# Substitutions in an antibody Fv modelled against a DUF4258 protein

The target is a bacterial DUF4258 domain-containing protein.

Target sequence: MKHTHYFETDVLHRRPEIKLEWLEEAILYPDKKAVQENGRIRFWKWIDEAQKYLRVITLEDGETIHNAFFDRGFKR

Starting Fv, numbered sequentially along each chain: VH: EVKLLESGGGLVKPGGSLKLSCTASGITVSKNAMSWVRQIPEKRLEWVASILVSGKTNYPDSVAGRFTISRDNVRNILYLQMSSLRSEDTALYYCARFHPINYWGQGTLVTVSS VL: DIVMTQAAFSNPVTLGTSASISCRSTKSLELGPGVNDLYWYLQKPGQSPQLLIYQGSKRASGVPNRFSSSGSGTDFTLRISRVEAEDVGVYYCAQQLKRPLTFGGGTKLEIK

The predicted pose of the binder on its target:
């Protein structure tokens, strides 16, 4: 999996509880996808182990991970 | 250059089993999500299995419980173990990278017939 | 499941003219304004499928710009300008918005 410098140096450090397999699952088997205003792509996936929705954000290529966090505000 | 080569297809009776292989070069099966897609002649393509880099597998309902995707990371080979085969499983089986599905092999033919 | 529907045959075309291939989905594939989770593949005679278009409009590496895709929501069209003999084959649309990934039934492009 590709990821940005920001994801590598900031997001992973701040959110070590997020497993890499969840990122892949969210991108490849999302419950929802959407495009952001800046062209980046949002992916949402329910994570059974965490009982929460994970939001993963990639660059416009849909592959390079930029950000990830649990999205308490997401409703299906 | 990415090359995928399927093998192990053949004629099998209903209820039988068959294991397909996909030898990969130019792509590392342990570092890419991989898939099997089948094609019934003059019919649509159907995704039948995927394996993620994590090792997690997924299947559509049509084959769940009967098909198992796996890999040998040392030999760089992707497998599809098929069991309880039915006549509707008759198809040309391709291995490919998953997401986007690309770098398709040439396919190996599985015929399920009495 | 999201069902993708295509006509089995296009009208035969004269070399050098334009062709259009339609695809419909049972659910909207829209990710945002002007962006759709739609893919196009070409399977040439005796060959395996190859990716042409991803994310509704982006051409895969090596695909000439005479291939383009338009449409939104549930209706999509692949256009091929200046059809060449090497374009003969079956064209499939596909979606990866919702599991399982599904393909259309394919549309055969024929030359007059």
């Amino acid at each position: 999996m590709k990821h940005t410098h920001y994801f590598e140096t900031d997001v992973l450090h701040r959110r070590p509880e997020i497993k890499l397999e969840w990122l892949e699952e969210a991108i490849l088997y999302p419950d929802k996808k959407a495009v952001q205003e800046n062209g980046r792509i949002r992916f949402w996936k329910w994570i059974d182990e965490a009982q929460k929705y994970l939001r993963v954000i990639t660059l416009e290529d849909g592959e390079t991970i930029h950000n990830a966090f649990f999205d308490r505000g997401f409703k299906r | 250059e990415v090359k995928l080569l399927e093998s192990g297809g053949g004629l099998v009776k209903p209820g039988g089993s068959l294991k397909l292989s996909c030898t990969a070069s130019g792509i590392t099966v342990s570092k890419n999500a991989m898939s099997w897609v089948r094609q019934i002649p003059e019919k649509r393509l159907e995704w039948v299995a995927s394996i993620l880099v994590s090792g997690k597998t997924n299947y559509p309902d049509s084959v769940a419980g009967r098909f198992t995707i796996s890999r040998d990371n040392v030999r760089n080979i992707l497998y599809l173990q098929m069991s309880s085969l039915r006549s509707e499983d008759t198809a040309l089986y391709y291995c490919a990278r998953f997401h986007p599905i690309n770098y398709w092999g040439q396919g190996t033919l599985v015929t399920v017939s009495s | 499941d999201i069902v993708m529907t295509q006509a089995a045959f296009s009208n035969p075309v004269t070399l050098g003219t334009s062709a259009s291939i339609s695809c419909r989905s049972t659910k909207s594939l829209e990710l945002g304004p002007g962006v759709n989770d739609l893919y196009w593949y070409l399977q040439k005679p005796g060959q395996s499928p190859q990716l042409l278009i991803y994310q509704g409009s982006k051409r895969a590496s090596g695909v000439p710009n005479r291939f383009s895709s338009s449409g939104s929501g549930t209706d999509f069209t692949l256009r091929i300008s200046r059809v060449e003999a090497e374009d003969v084959g079956v064209y499939y649309c596909a979606q990866q918005l919702k599991r399982p990934l599904t393909f259309g039934g394919g549309t055969k492009l024929e030359i007059k």

All structures are predicted, and each change in binding reflects a model's assessment of the interface rather than a measurement.

## The CDR3 loops and the target's Leu28 and Tyr29

The first mutant carries VL Leu97Met, in CDR-L3, where the leucine rests against target Lys33. The substitution is computed to be neutral, and the starting design remains the reference. Methionine only grazes target Pro30, so one modest nonpolar contact appears to have been exchanged for another.

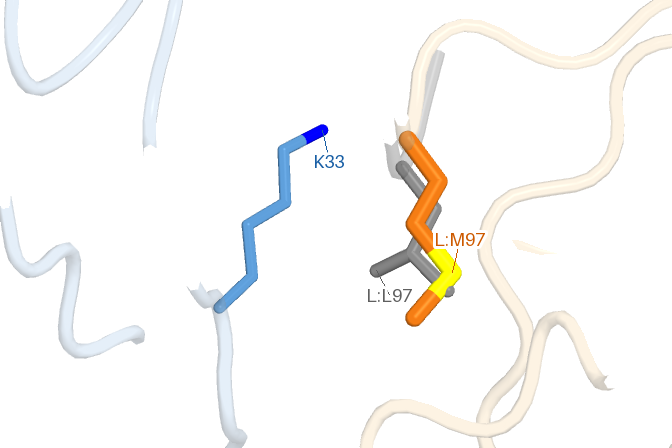
VL Leu97Met beside target Lys33, with the old side chain in gray, the new one in orange and the target in blue. Here and below, any dashes link polar atoms that lie close in one sampled model; the discussion ignores those that don't recur across predictions.

VH Phe98Leu replaces a CDR-H3 ring that lies against target Leu28 and Tyr29. This is computed to be favorable, and the mutant becomes the reference. Leucine itself hardly reaches Tyr29, but the Fv shifts on the target. VH Ser54 gains a hydrogen bond to Glu24, VL Leu31 forms a backbone hydrogen bond with Lys33, and VL Val35 settles against that lysine. Meanwhile VH Ser50 loses its bond to Tyr29, and VH Leu52 leaves Leu28 and Tyr29. Removing the ring probably lets the surrounding loops seat better.

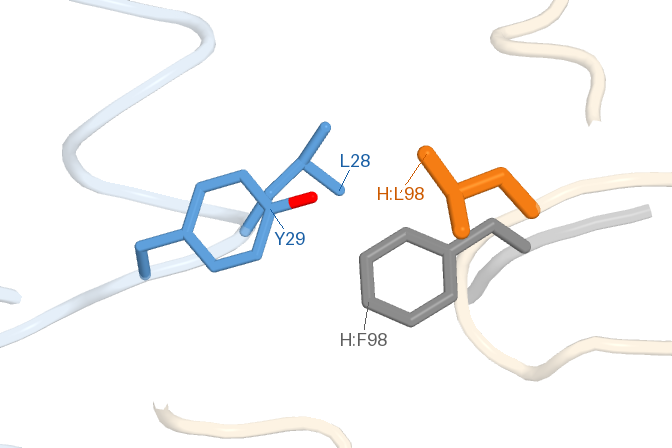
VH Phe98Leu with target Leu28 and Tyr29.

VH Lys31Val and VL Arg99Phe are introduced together. The lysine, in CDR-H1, only brushes target Met1, whereas the arginine, in CDR-L3, forms a salt bridge with Glu25 and lies against Tyr29. The pair is computed to be strongly unfavorable and is discarded. No reliable binding mode is predicted, so new contacts cannot be assigned. Loss of the salt bridge is a plausible cause, since phenylalanine cannot complement a carboxylate, but neither substitution is tested alone.

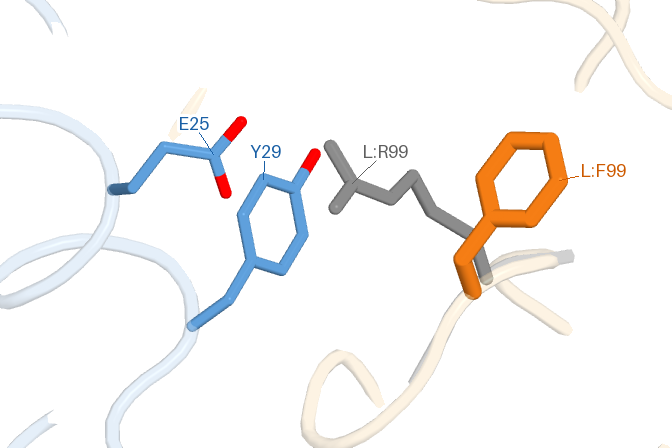
VL Arg99Phe, overlaid on the earlier design's pose, with target Glu25 and Tyr29.

## CDR-L1 and the target strand

The next mutant combines VH Lys56Arg with VL Leu31Tyr. In CDR-H2, Lys56 lies along target Glu21 and forms salt bridges with it and Glu25. In CDR-L1, Leu31 contacts target Pro30 and Lys33 and pairs its backbone with the latter. The computed effect is again strongly unfavorable, and the reference stands. The model cannot place this Fv with confidence. Arginine preserves the charge but changes its geometry, while tyrosine adds bulk and a hydroxyl beside the target strand; either could be responsible.

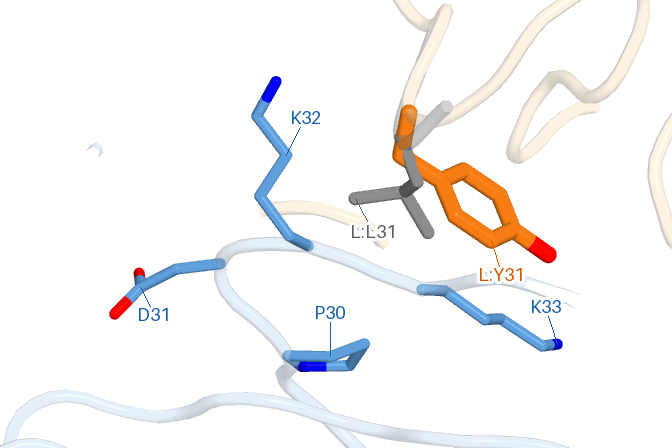
VL Leu31Tyr, overlaid on the earlier design's pose, with target Pro30, Asp31, Lys32 and Lys33.

VL Leu31Phe puts a different ring in place of the same leucine beside target Pro30 and Lys33. It is computed to make little difference and is not retained. The backbone bond to Lys33 survives, and although the leucine's packing is lost, VL Leu97 now meets Pro30. An aromatic ring is thus tolerated, which suggests that the preceding result arose from the tyrosine hydroxyl, VH Arg56 or their combination.

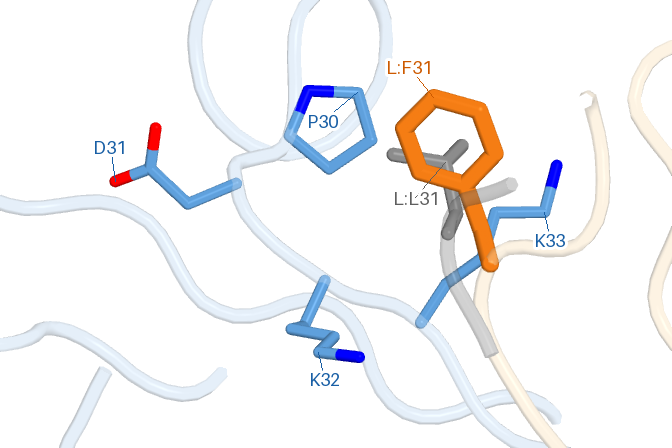
VL Leu31Phe with target Pro30, Asp31, Lys32 and Lys33.

Further along CDR-L1, VL Val35Ile extends a side chain that sits against target Lys33. The added methyl group is computed to be favorable, making this the new reference. Isoleucine keeps the Lys33 contact and also reaches Ala34. It likely covers more of the strand's nonpolar surface while preserving the β-branched shape of valine.

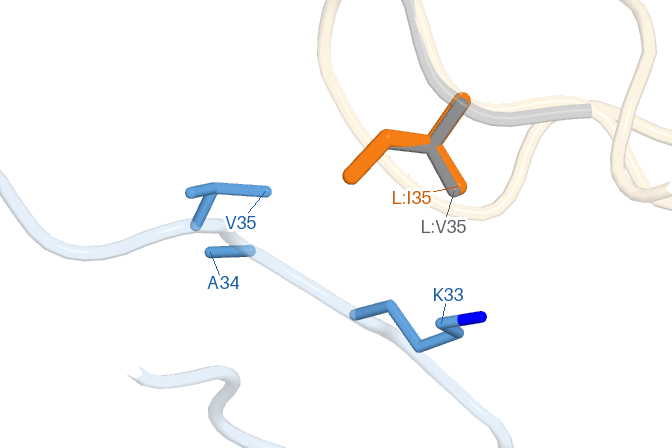
VL Val35Ile with target Lys33, Ala34 and Val35.

## CDR-L3 and the loops of VH

VL Gln96Leu and VL Leu97Met alter adjacent CDR-L3 residues. The glutamine lightly touches target Leu28 and Tyr29, and the leucine now makes only marginal contact with Pro30. Together they are computed to be favorable, and both enter the reference. Leu96 remains at the fringe of Leu28 and Tyr29, while Met97 packs against Pro30. A less polar loop may suit this hydrophobic stretch. Methionine alone was neutral in the starting design, but the background has since changed, so the credit cannot be divided.

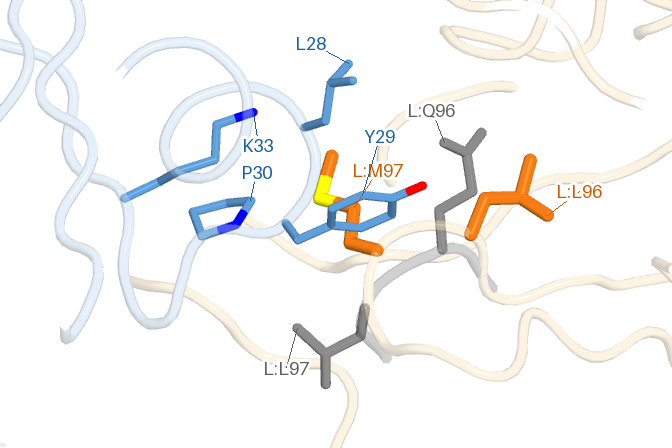
VL Gln96Leu and Leu97Met with target Leu28, Tyr29, Pro30 and Lys33.

VH Ser54His is paired with VL Leu101Phe. The CDR-H2 serine nestles against target Leu20 and Glu21 and hydrogen-bonds to Glu24 through both backbone and side chain; the CDR-L3 leucine just reaches Tyr29. This mutant is computed to be unfavorable and is set aside. Histidine keeps the Glu24 bonds and the Glu21 contact but loses Leu20. Phe101 packs against Tyr29, VH His99 gains packing and a hydrogen bond there, and VL Arg99 moves away from the like-charged target Lys45. These mostly attractive changes do not explain the result, though either ring might crowd the interface.

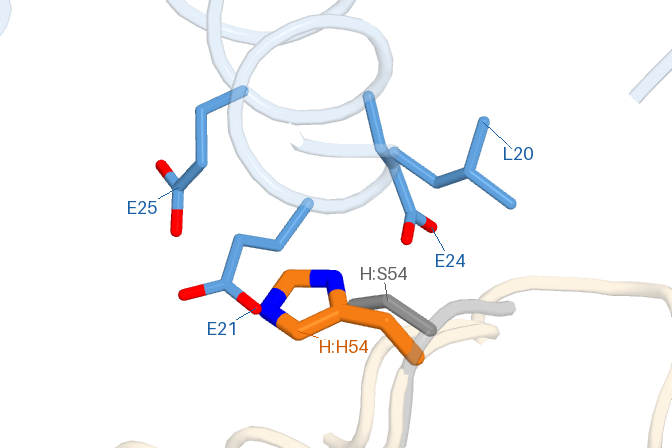
VH Ser54His with target Leu20, Glu21, Glu24 and Glu25.

VH Lys31Glu reverses the charge of a CDR-H1 residue that has no persistent target contact in this reference. The reversal is computed to be neutral and is not kept. Glutamate makes no lasting contact either. Such tolerance suggests that VL Arg99Phe was the more damaging partner of VH Lys31Val.

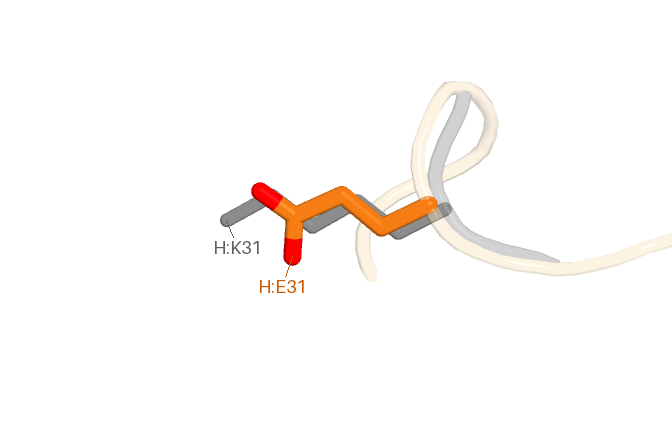
VH Lys31Glu, with no target residue near enough to draw.

VH Ser54Trp, also accompanied by VL Leu101Phe, again replaces the serine bonded to target Glu24 and the leucine at the edge of Tyr29. The combination is computed to be strongly unfavorable, leaving the reference unchanged. Phe101 meets Tyr29 as before, and tryptophan lies across Leu20, Glu21 and Glu24, but the hydrogen bonds to Glu24 disappear. Because this mutant differs from the histidine version only at VH 54, the further decline belongs to tryptophan. Its bulk probably prevents the close polar fit against the helix.

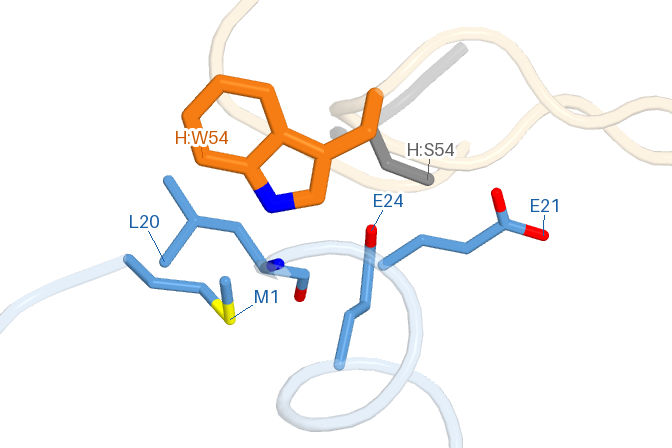
VH Ser54Trp with target Met1, Leu20, Glu21 and Glu24.

In CDR-L3, VL Met97Phe exchanges the side chain resting on target Pro30. No appreciable change is computed, so methionine stays. The ring skims Leu28, Tyr29 and Pro30, and this broader, looser contact seems to be worth about as much as the one it replaces.

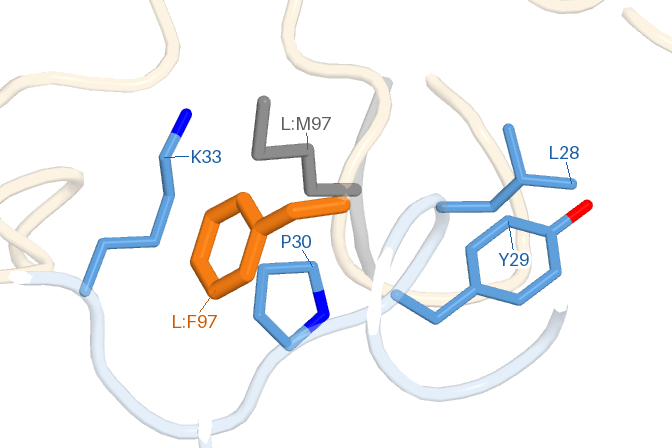
VL Met97Phe with target Leu28, Tyr29, Pro30 and Lys33.

## CDR-H3 and its surroundings

VH Leu98Ala truncates a side chain that only grazes target Leu28 and Tyr29. The truncation is computed to be neutral and is not adopted. Alanine has no stable target contact, implying that the leucine contributes little directly.

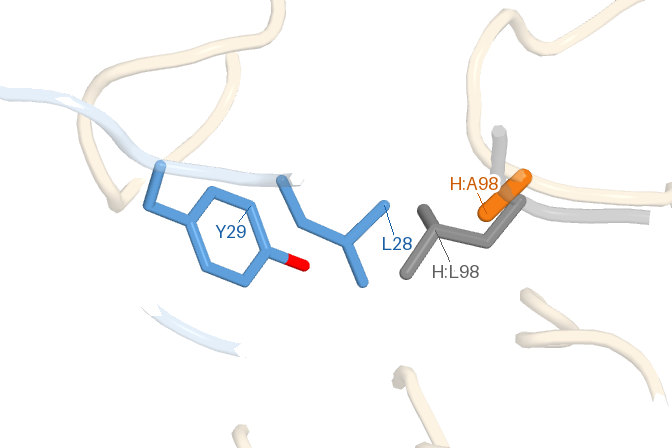
VH Leu98Ala with target Leu28 and Tyr29.

VH Leu98Val offers an intermediate size in place of that same light contact with target Leu28 and Tyr29. It too is computed to be neutral, and leucine is retained. Valine also falls short of the target. The similar behavior of leucine, valine and alanine supports the inference that the earlier gain came from removing phenylalanine.

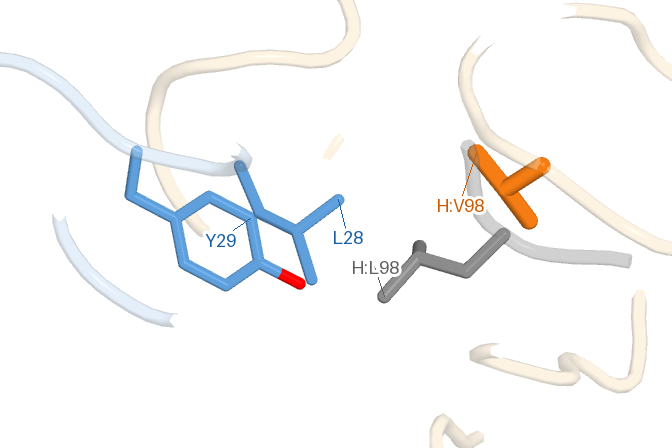
VH Leu98Val with target Leu28 and Tyr29.

VH Pro100Gly, in CDR-H3, is combined with VL Asp37Asn, in CDR-L1. Neither original residue holds a steady target contact in the reference, although the aspartate formed a salt bridge with Lys33 in the starting design. The pair is computed to be favorable and becomes the reference. Gly100 lightly touches target Glu63, Asn37 stays out of contact, and VL Gln55 gains a hydrogen bond to Lys33. Greater backbone freedom or removal of an unpaired charge may let neighboring residues adjust, but the two effects are not separated.

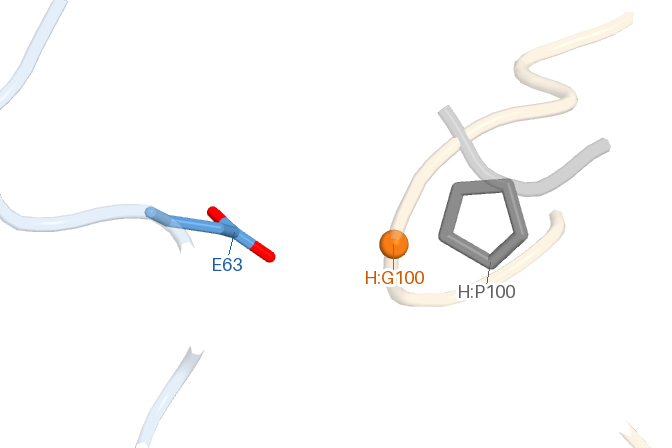
VH Pro100Gly with target Glu63, the earlier binder overlaid on the new pose.

## CDR-H1 and CDR-L1

VH Lys31Glu is revisited in the new reference, where the lysine still has no regular partner on the target. Once more the computed effect is negligible, and the substitution is dropped. Glutamate finds no partner either, consistent with a position outside the binding surface.

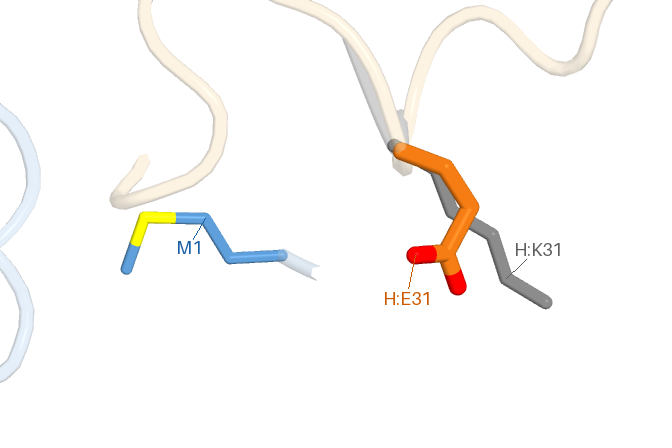
VH Lys31Glu with target Met1.

Another mutant joins VH Thr28Ser to VH Lys31Glu, replacing CDR-H1 residues that both lack sustained target contact. This combination is computed to be neutral and is not carried forward. Neither new side chain engages the target, which probably explains the indifference.

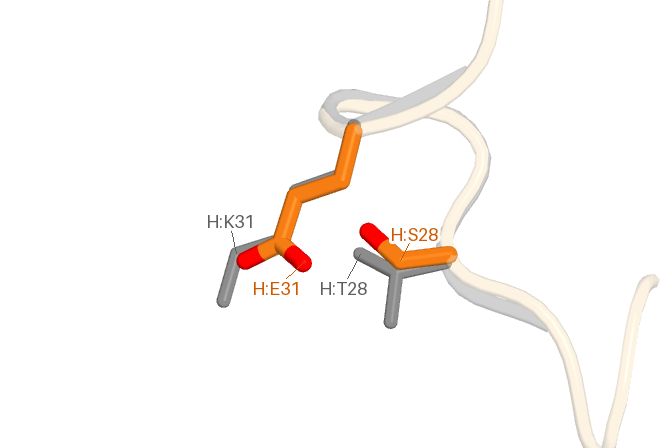
VH Thr28Ser and Lys31Glu, with no target residue near enough to draw.

VL Gly34Asp adds a carboxylate at a CDR-L1 position with no consistent target contact. Binding is computed to be essentially unchanged, so glycine remains. Although the loop lies beside a lysine-bearing strand, the aspartate forms no stable interaction, and mere proximity to positive charge appears insufficient.

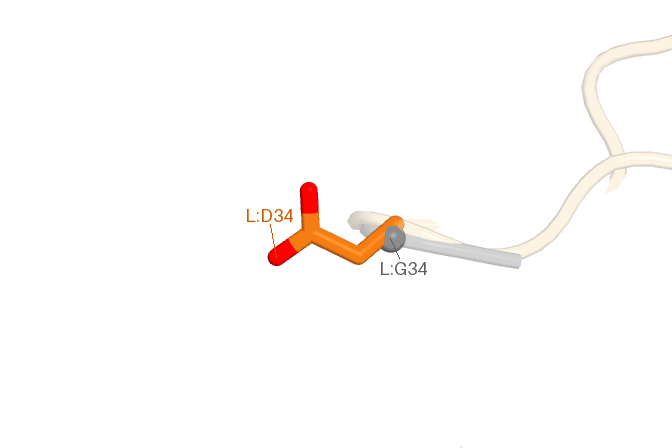
VL Gly34Asp, with no target residue near enough to draw.

VH Ala33Pro and VL Gly32Leu replace small residues in both CDR1 loops. The alanine brushes target Glu24 and Leu28, and the glycine brushes Lys33. These substitutions are computed to be strongly unfavorable and are not kept. Pro33 packs against Leu28, Leu32 against Lys33 and Ala34, and VH His99 against Tyr29. However, VL Leu31 loses its backbone bond to Lys33, VL Gln55 its hydrogen bond to the same residue, and VL Ile35 its contact with Ala34. The losses suggest that leucine displaces CDR-L1 from the strand, although the proline may also contribute.

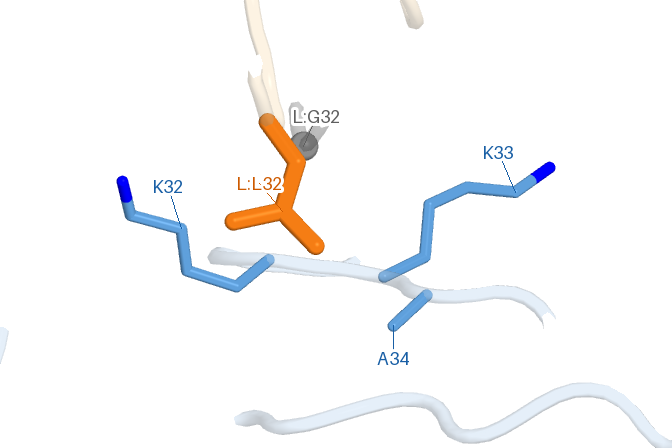
VL Gly32Leu with target Lys32, Lys33 and Ala34.

## The interface as a whole

The best design carries VH Phe98Leu and Pro100Gly with VL Val35Ile, Asp37Asn, Gln96Leu and Leu97Met. Together these are computed to be strongly favorable relative to the starting Fv, and the interface is predicted with confidence.

Its sequence is: VH: EVKLLESGGGLVKPGGSLKLSCTASGITVSKNAMSWVRQIPEKRLEWVASILVSGKTNYPDSVAGRFTISRDNVRNILYLQMSSLRSEDTALYYCARLHGINYWGQGTLVTVSS VL: DIVMTQAAFSNPVTLGTSASISCRSTKSLELGPGINNLYWYLQKPGQSPQLLIYQGSKRASGVPNRFSSSGSGTDFTLRISRVEAEDVGVYYCAQLMKRPLTFGGGTKLEIK

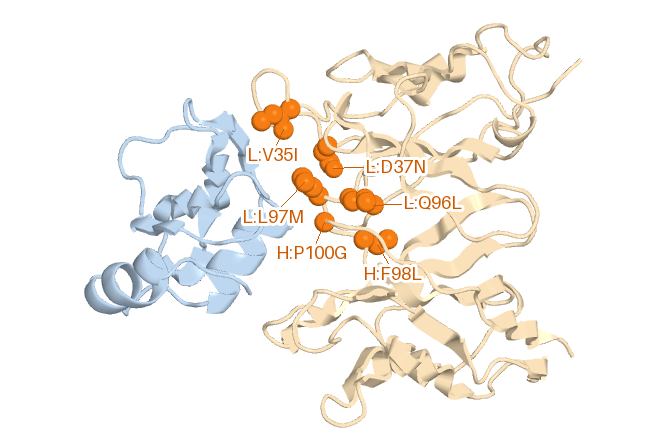
The whole final complex, with the target in pale blue, the binder in pale orange and the side chains that differ from the start as orange spheres.

Along the target's acidic helix, the predictions favor compact hydrogen-bonding groups and positive charge. The backbone of VH Val53 and the small, polar VH Ser54 bond to Glu24, while VH Lys56 pairs with Glu21 and VL Arg99 with Glu25. Outside the helix, VH Arg97 forms a salt bridge with target Glu63.

Across target Leu28, Tyr29 and Pro30, the predictions favor close packing by VH Leu52, VH His99, VL Arg99 and VL Met97, with a small or medium aliphatic residue at VH 98. At the target strand they favor an intact backbone bond from VL 31 to Lys33, where leucine or phenylalanine serves, a hydrogen bond from VL Gln55, and isoleucine at VL 35 covering Lys33 and Ala34.

The predictions argue against phenylalanine at VH 98 and tryptophan at VH 54. On the weaker evidence of paired substitutions, they also discourage replacing VL Arg99, enlarging VL Gly32, or combining VH Arg56 with VL Tyr31. Charge changes at VH 31 and VL 34 offer no computed benefit, and added packing is not favored where it costs the hydrogen bonds to target Glu24 or Lys33.